# Side-chain requirements of a nanobody against Mitotic-spindle organizing protein 1

A largely helical surface that mixes hydrophobic side chains with charged and polar ones poses a problem of balance. A binder has to cover the nonpolar patches without crowding them, and without stripping water from polar groups to which it offers no partner. Such a surface on Mitotic-spindle organizing protein 1, from Plasmodiidae, was the target for a nanobody of 116 residues. All structures and binding outcomes described here were computed, not measured.

Target sequence: MAEKEAKKEAIEIIYEISNILNVNLDKETIVILIQLCEYGVSPKVLSHIIIQLKKEKQKFLQNLSNNMGNLKQGNT

Starting nanobody: QLQLVESGGGLVQAGGSLRLSCTASGSTVIMGWFRQGPGKEREFVAYILSSGDDTYYADSVKGRFTISRDNAKNTLYLQMNSLKSEDTAVYYCAAIYYLYGYTLVWGKGTRVTVSS

Residues were numbered sequentially along each chain, not by an antibody scheme. Each candidate was made from the current lead, the best design up to that point.

## CDR2 and CDR3 along the target helix bearing Q52 and F60

The first candidate combined L49S in the binder's CDR2 loop with Y98F in its CDR3 loop, and the predicted effect on binding was favorable. L49 had packed against target Q52, which the smaller serine only grazed. F98 kept the tyrosine's contacts with target K57 and F60, and binder I96 gained one with target L53. The hydroxyl at position 98 thus appeared dispensable, although neither substitution could be credited alone. Both were carried forward.

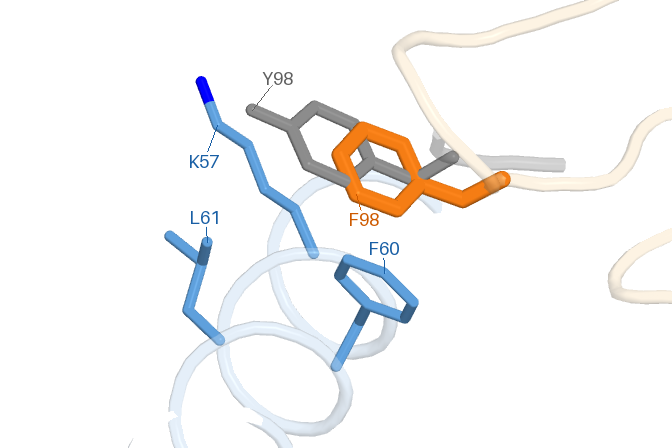
Y98F beside target K57, F60 and L61, with the old side chain in gray, the new one in orange and target residues in blue. These views use one predicted model apiece and draw its polar contacts as dashes; only those that persist from model to model count as bonds in the text.

Once S49E was introduced, the modelled interaction persisted essentially unaltered. Glutamate reached target H48 as well as Q52, but only brushed them, so its charge may have stayed in solvent. The current lead kept its serine.

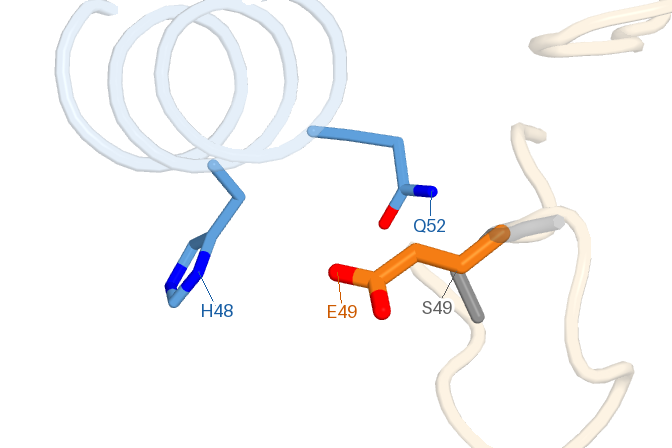
S49E with target H48 and Q52.

At the same position, S49V was predicted to be an affinity-reducing change. Valine restored the packing against target Q52 that leucine had made, so closer contact was no advantage in itself. A hydrophobic group pressed against this polar amide may have suited it less than a loosely placed serine or glutamate.

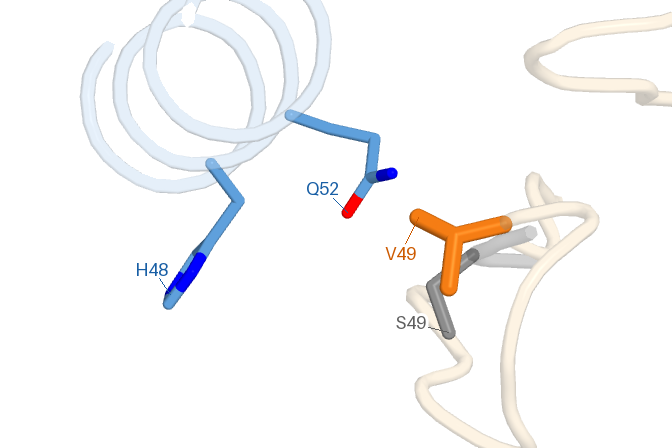
S49V with target H48 and Q52.

## The aromatic residues of CDR2 and CDR3 and their neighbors

With L99Y and Y102N together in CDR3, the computed affinity seemed about the same as that of the current lead. Position 99 stayed at the fringe of target F60. Y102 had rested against target T29, L53 and K57 and hydrogen-bonded to the L53 backbone, whereas asparagine made a hydrogen bond to T29. That bond and a new contact between binder I96 and target I32 may have offset the loss of the ring. The pair was not adopted.

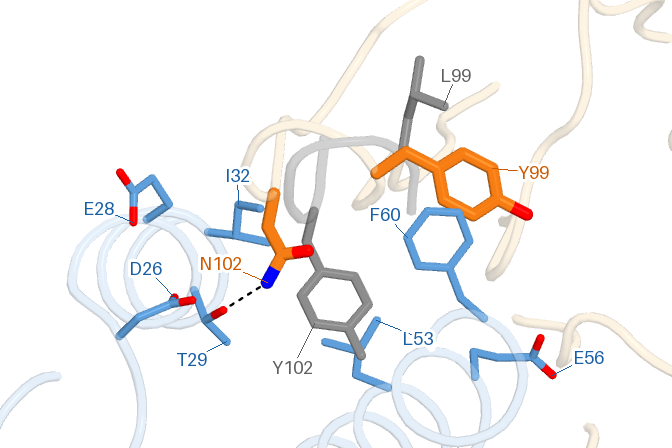
Y102N and L99Y among target D26, E28, T29, I32, L53, E56 and F60.

The candidate carrying Y47K, at the start of CDR2, and F98L was expected to lose affinity. Lysine still lay against target V45 and I49 but lacked the tyrosine's packing and hydrogen bond with target H48, while L98 held target F60 and released K57. The backbone hydrogen bond between binder F44 and target Y39 also disappeared. Added contacts from binder I96 and L104 evidently did not compensate. Either missing ring could have been responsible, and both substitutions were dropped.

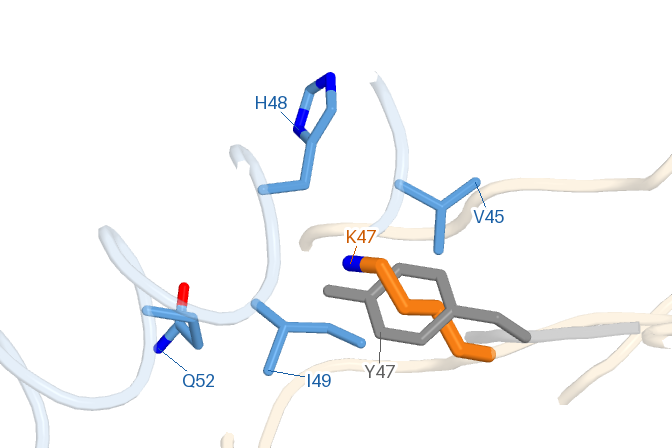
Y47K beside target V45, H48, I49 and Q52.

A candidate with L99S and Y102L bound about as well as the current lead, according to the prediction. Serine gave up a marginal contact with target F60. Leucine kept the packing on target T29 and L53 but lost K57 and the backbone hydrogen bond. Meanwhile binder I96 exchanged target L53 for I32, and binder F98 gained target E56. Position 102 therefore seemed not to require a ring. The current lead stood.

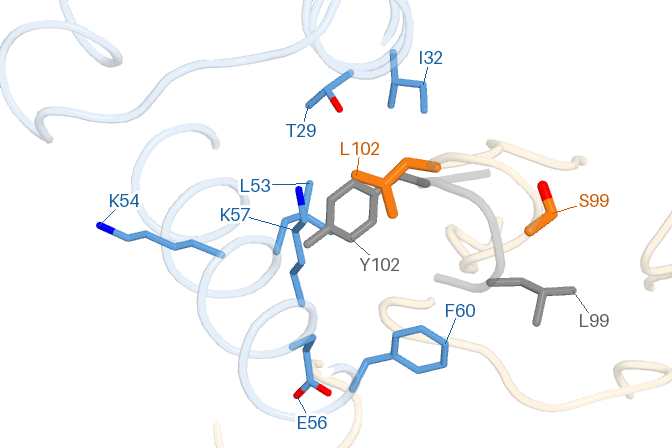
Y102L and L99S among target T29, I32, L53, K54, E56, K57 and F60.

The computed effect of G101S with Y102F, adjacent substitutions in CDR3, was favorable. Serine packed against target E28, where glycine had made no lasting contact. Phenylalanine stayed on target L53 and K57, without the tyrosine's hydrogen bond or its contact with T29. Binder I96 and Y100 also gained contacts with target I32 and F60, respectively, suggesting that the loop had settled differently as a whole. Both substitutions entered the current lead.

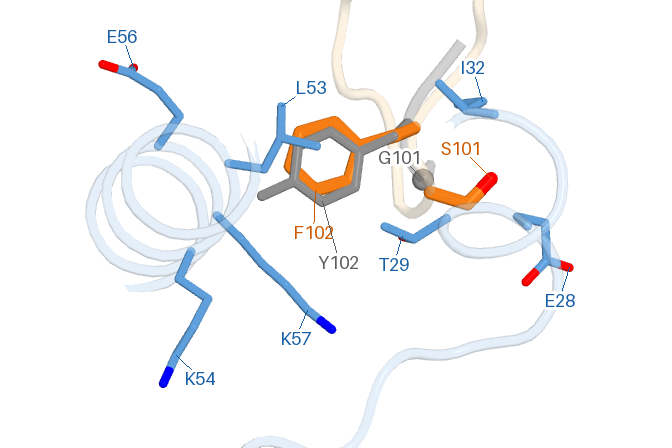
Y102F and G101S among target E28, T29, I32, L53, K54, E56 and K57.

## The patch at target I32 and the turn of CDR2

Once L104N was introduced near the end of CDR3, the predicted interaction weakened. Both side chains packed against target I32, so the contacts alone did not explain the result. Plausibly, the amide paid a desolvation cost beside a hydrocarbon side chain that could offer no hydrogen bond. Leucine was retained.

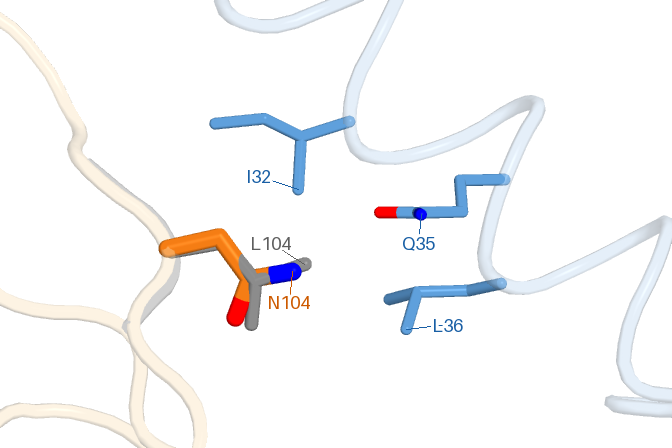
L104N beside target I32, Q35 and L36.

For the modelled complex, S50N in CDR2 was an affinity-neutral change. Asparagine, like serine, only skimmed target Q52 and E56, so one small polar group had replaced another at the rim. The contact between binder Y100 and target F60 lapsed without apparent cost. The substitution was not kept.

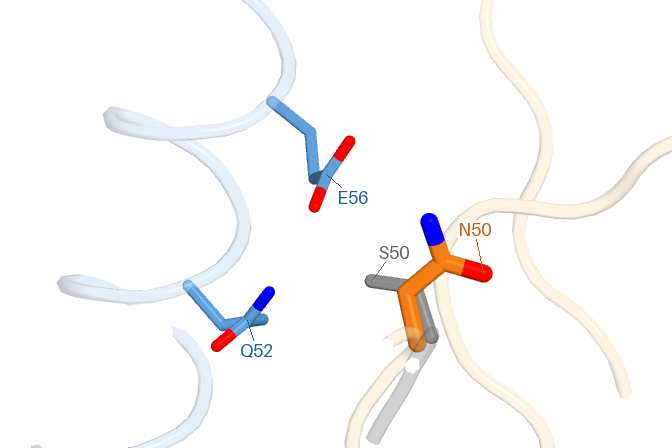
S50N near target Q52 and E56.

With D54Q in CDR2 and T103R in CDR3, the predicted affinity appeared to match that of the current lead. Position 54 traded a glancing contact with target Q52 for one with H48, position 103 remained just within reach of target I32, and binder Y100 again left target F60. The shift toward positive charge probably mattered little because both sites were peripheral. Neither substitution was adopted.

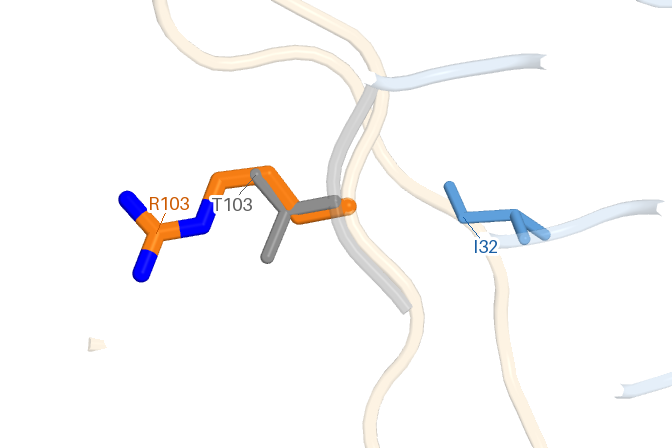
T103R near target I32.

## The target's helical face from V45 to F60

The candidate with F98Y and F102Y, which restored both original tyrosines, was expected to keep the affinity of the current lead. Y98 still lay against target K57 and F60, and Y102 against target L53 and K57, now with hydrogen bonds to their backbone. Binder L99 also closed onto target F60. The added bonds brought no net benefit, perhaps because they only replaced bonds to water. This result hinted that the earlier gains had not come simply from removing hydroxyls. The phenylalanines stayed.

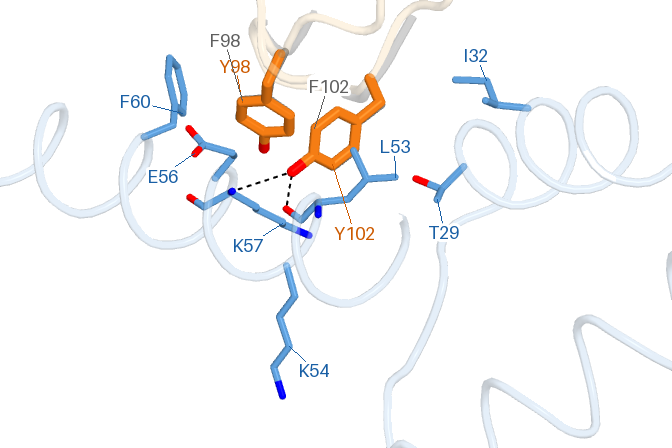
F102Y and F98Y among target T29, I32, L53, K54, E56, K57 and F60.

The candidate combining Y47N and F98D was predicted to bind worse. Asparagine left target V45 and I49 for a hydrogen bond to Q52, and aspartate made no persistent contact where phenylalanine had covered target K57 and F60. The nanobody shifted on the target. Despite new contacts, including those of binder I30 and S50 with target E56, I30 lost target I49 and binder F34 lost target L36 and Y39. Short polar groups apparently could not replace the broad surfaces of these rings, though their separate shares were unknown. The pair was discarded.

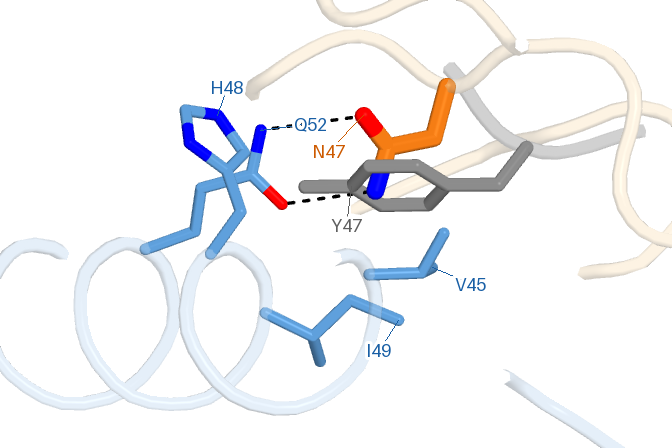
Y47N beside target V45, H48, I49 and Q52.

The effect of I30V, in CDR1, on predicted binding was favorable. Isoleucine had touched target I49, Q52 and L53, whereas valine, one carbon smaller, kept only Q52. Binder V29 gained packing against target L53 and binder Y56 against target K44, while binder Y100 lost target F60. Trimming the side chain may have let other residues seat more comfortably on the helix. I30V was carried forward.

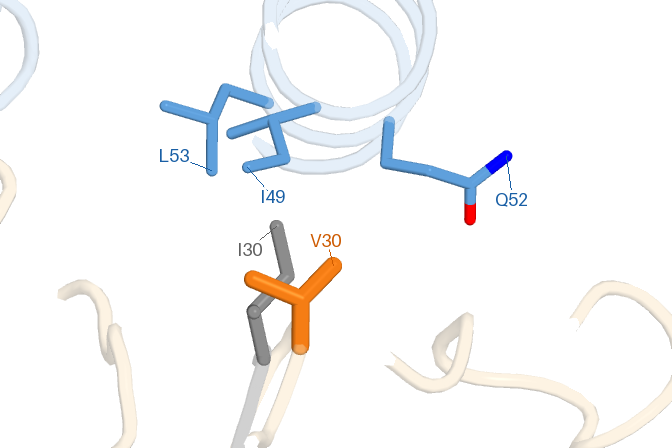
I30V beside target I49, Q52 and L53.

## The flanks of the site at target I32, H48 and E28

Once L104I was introduced, the computed interaction remained much as before. Isoleucine maintained the packing against target I32 and extended it to L36. Taken with the asparagine result, this suggested that hydrophobic character mattered more here than exact shape. The current lead kept leucine.

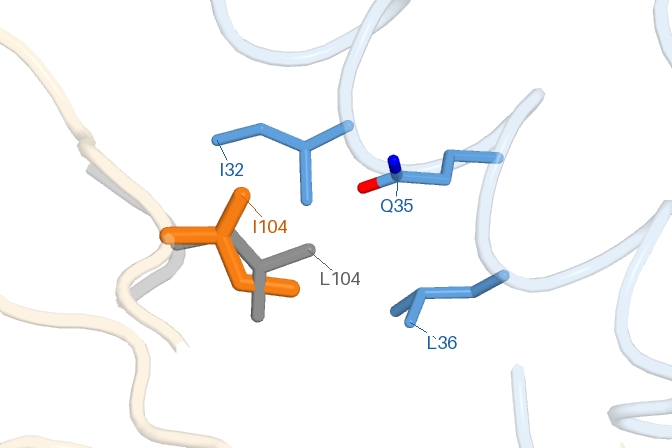
L104I beside target I32, Q35 and L36.

Pairing Y56S, at the far end of CDR2, with F98S was an affinity-reducing change in the modelled complex. Y56 had covered target K44, V45 and H48 and hydrogen-bonded to H48, but serine scarcely reached V45. S98 lost target K57 and F60 and merely grazed E56. Binder D54 took up packing and a hydrogen bond with target H48, which apparently could not make up for the missing aromatic surface. The cost could not be divided between the substitutions, and neither was retained.

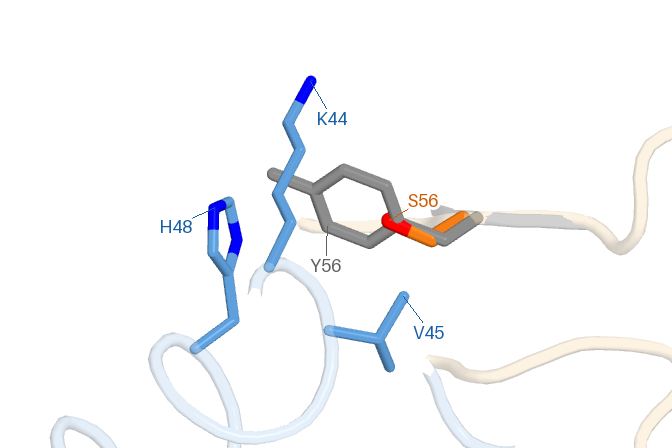
Y56S beside target K44, V45 and H48.

With the reversion S101G, the predicted affinity was seemingly the same as that of the current lead. By this stage serine made only slight contact with target E28, and glycine did likewise. Since position 102 had also been reverted without penalty in another candidate, the earlier gain from G101S with Y102F could not be assigned to either. Serine remained in place.

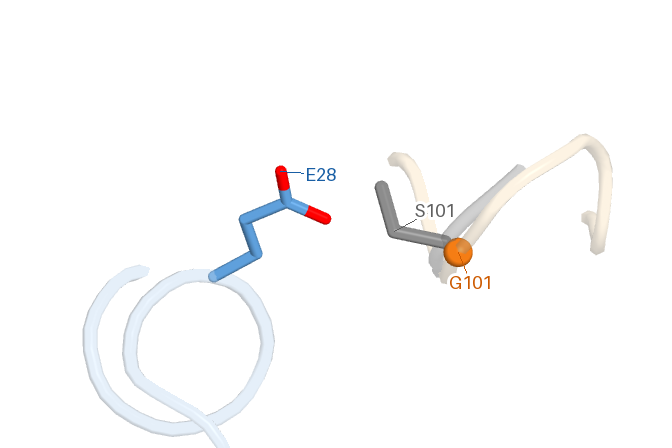
S101G near target E28.

## The interface as a whole

The best design carried I30V, L49S, Y98F, G101S and Y102F. Its predicted binding was far better than that of the starting nanobody, and its interface was modelled with moderate confidence.

Final nanobody: QLQLVESGGGLVQAGGSLRLSCTASGSTVVMGWFRQGPGKEREFVAYISSSGDDTYYADSVKGRFTISRDNAKNTLYLQMNSLKSEDTAVYYCAAIYFLYSFTLVWGKGTRVTVSS

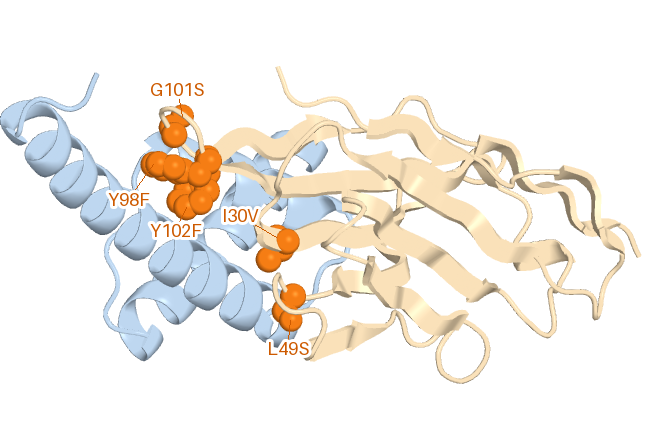
The final complex, with the target in pale blue, the binder in pale orange and the side chains that differ from the start as orange spheres.

The predictions favored aromatic binder residues spaced along the target helix: Y47 on target V45 and I49, Y56 on target K44, V45 and H48, and phenylalanine or tyrosine at 98 on target K57 and F60. Every candidate lacking the ring at 98 fared worse, although each had also lost Y47 or Y56. Binder framework residues F34, R42, F44 and W106 gathered around target Y39, and binder I96 met target I32 and L53, but none of these was varied.

Elsewhere on the binder, the predictions favored valine over isoleucine at 30, a polar residue such as serine or glutamate at 49, and leucine or isoleucine at 104 against target I32. Phenylalanine served at 102, although that position tolerated other side chains in combined substitutions, and the changes tried at 50, 54, 99 and 103 made little difference. The predictions argued against valine at 49, a polar amide at 104, and replacing the ring at 98 together with that at 47 or 56, even where new hydrogen bonds formed in exchange.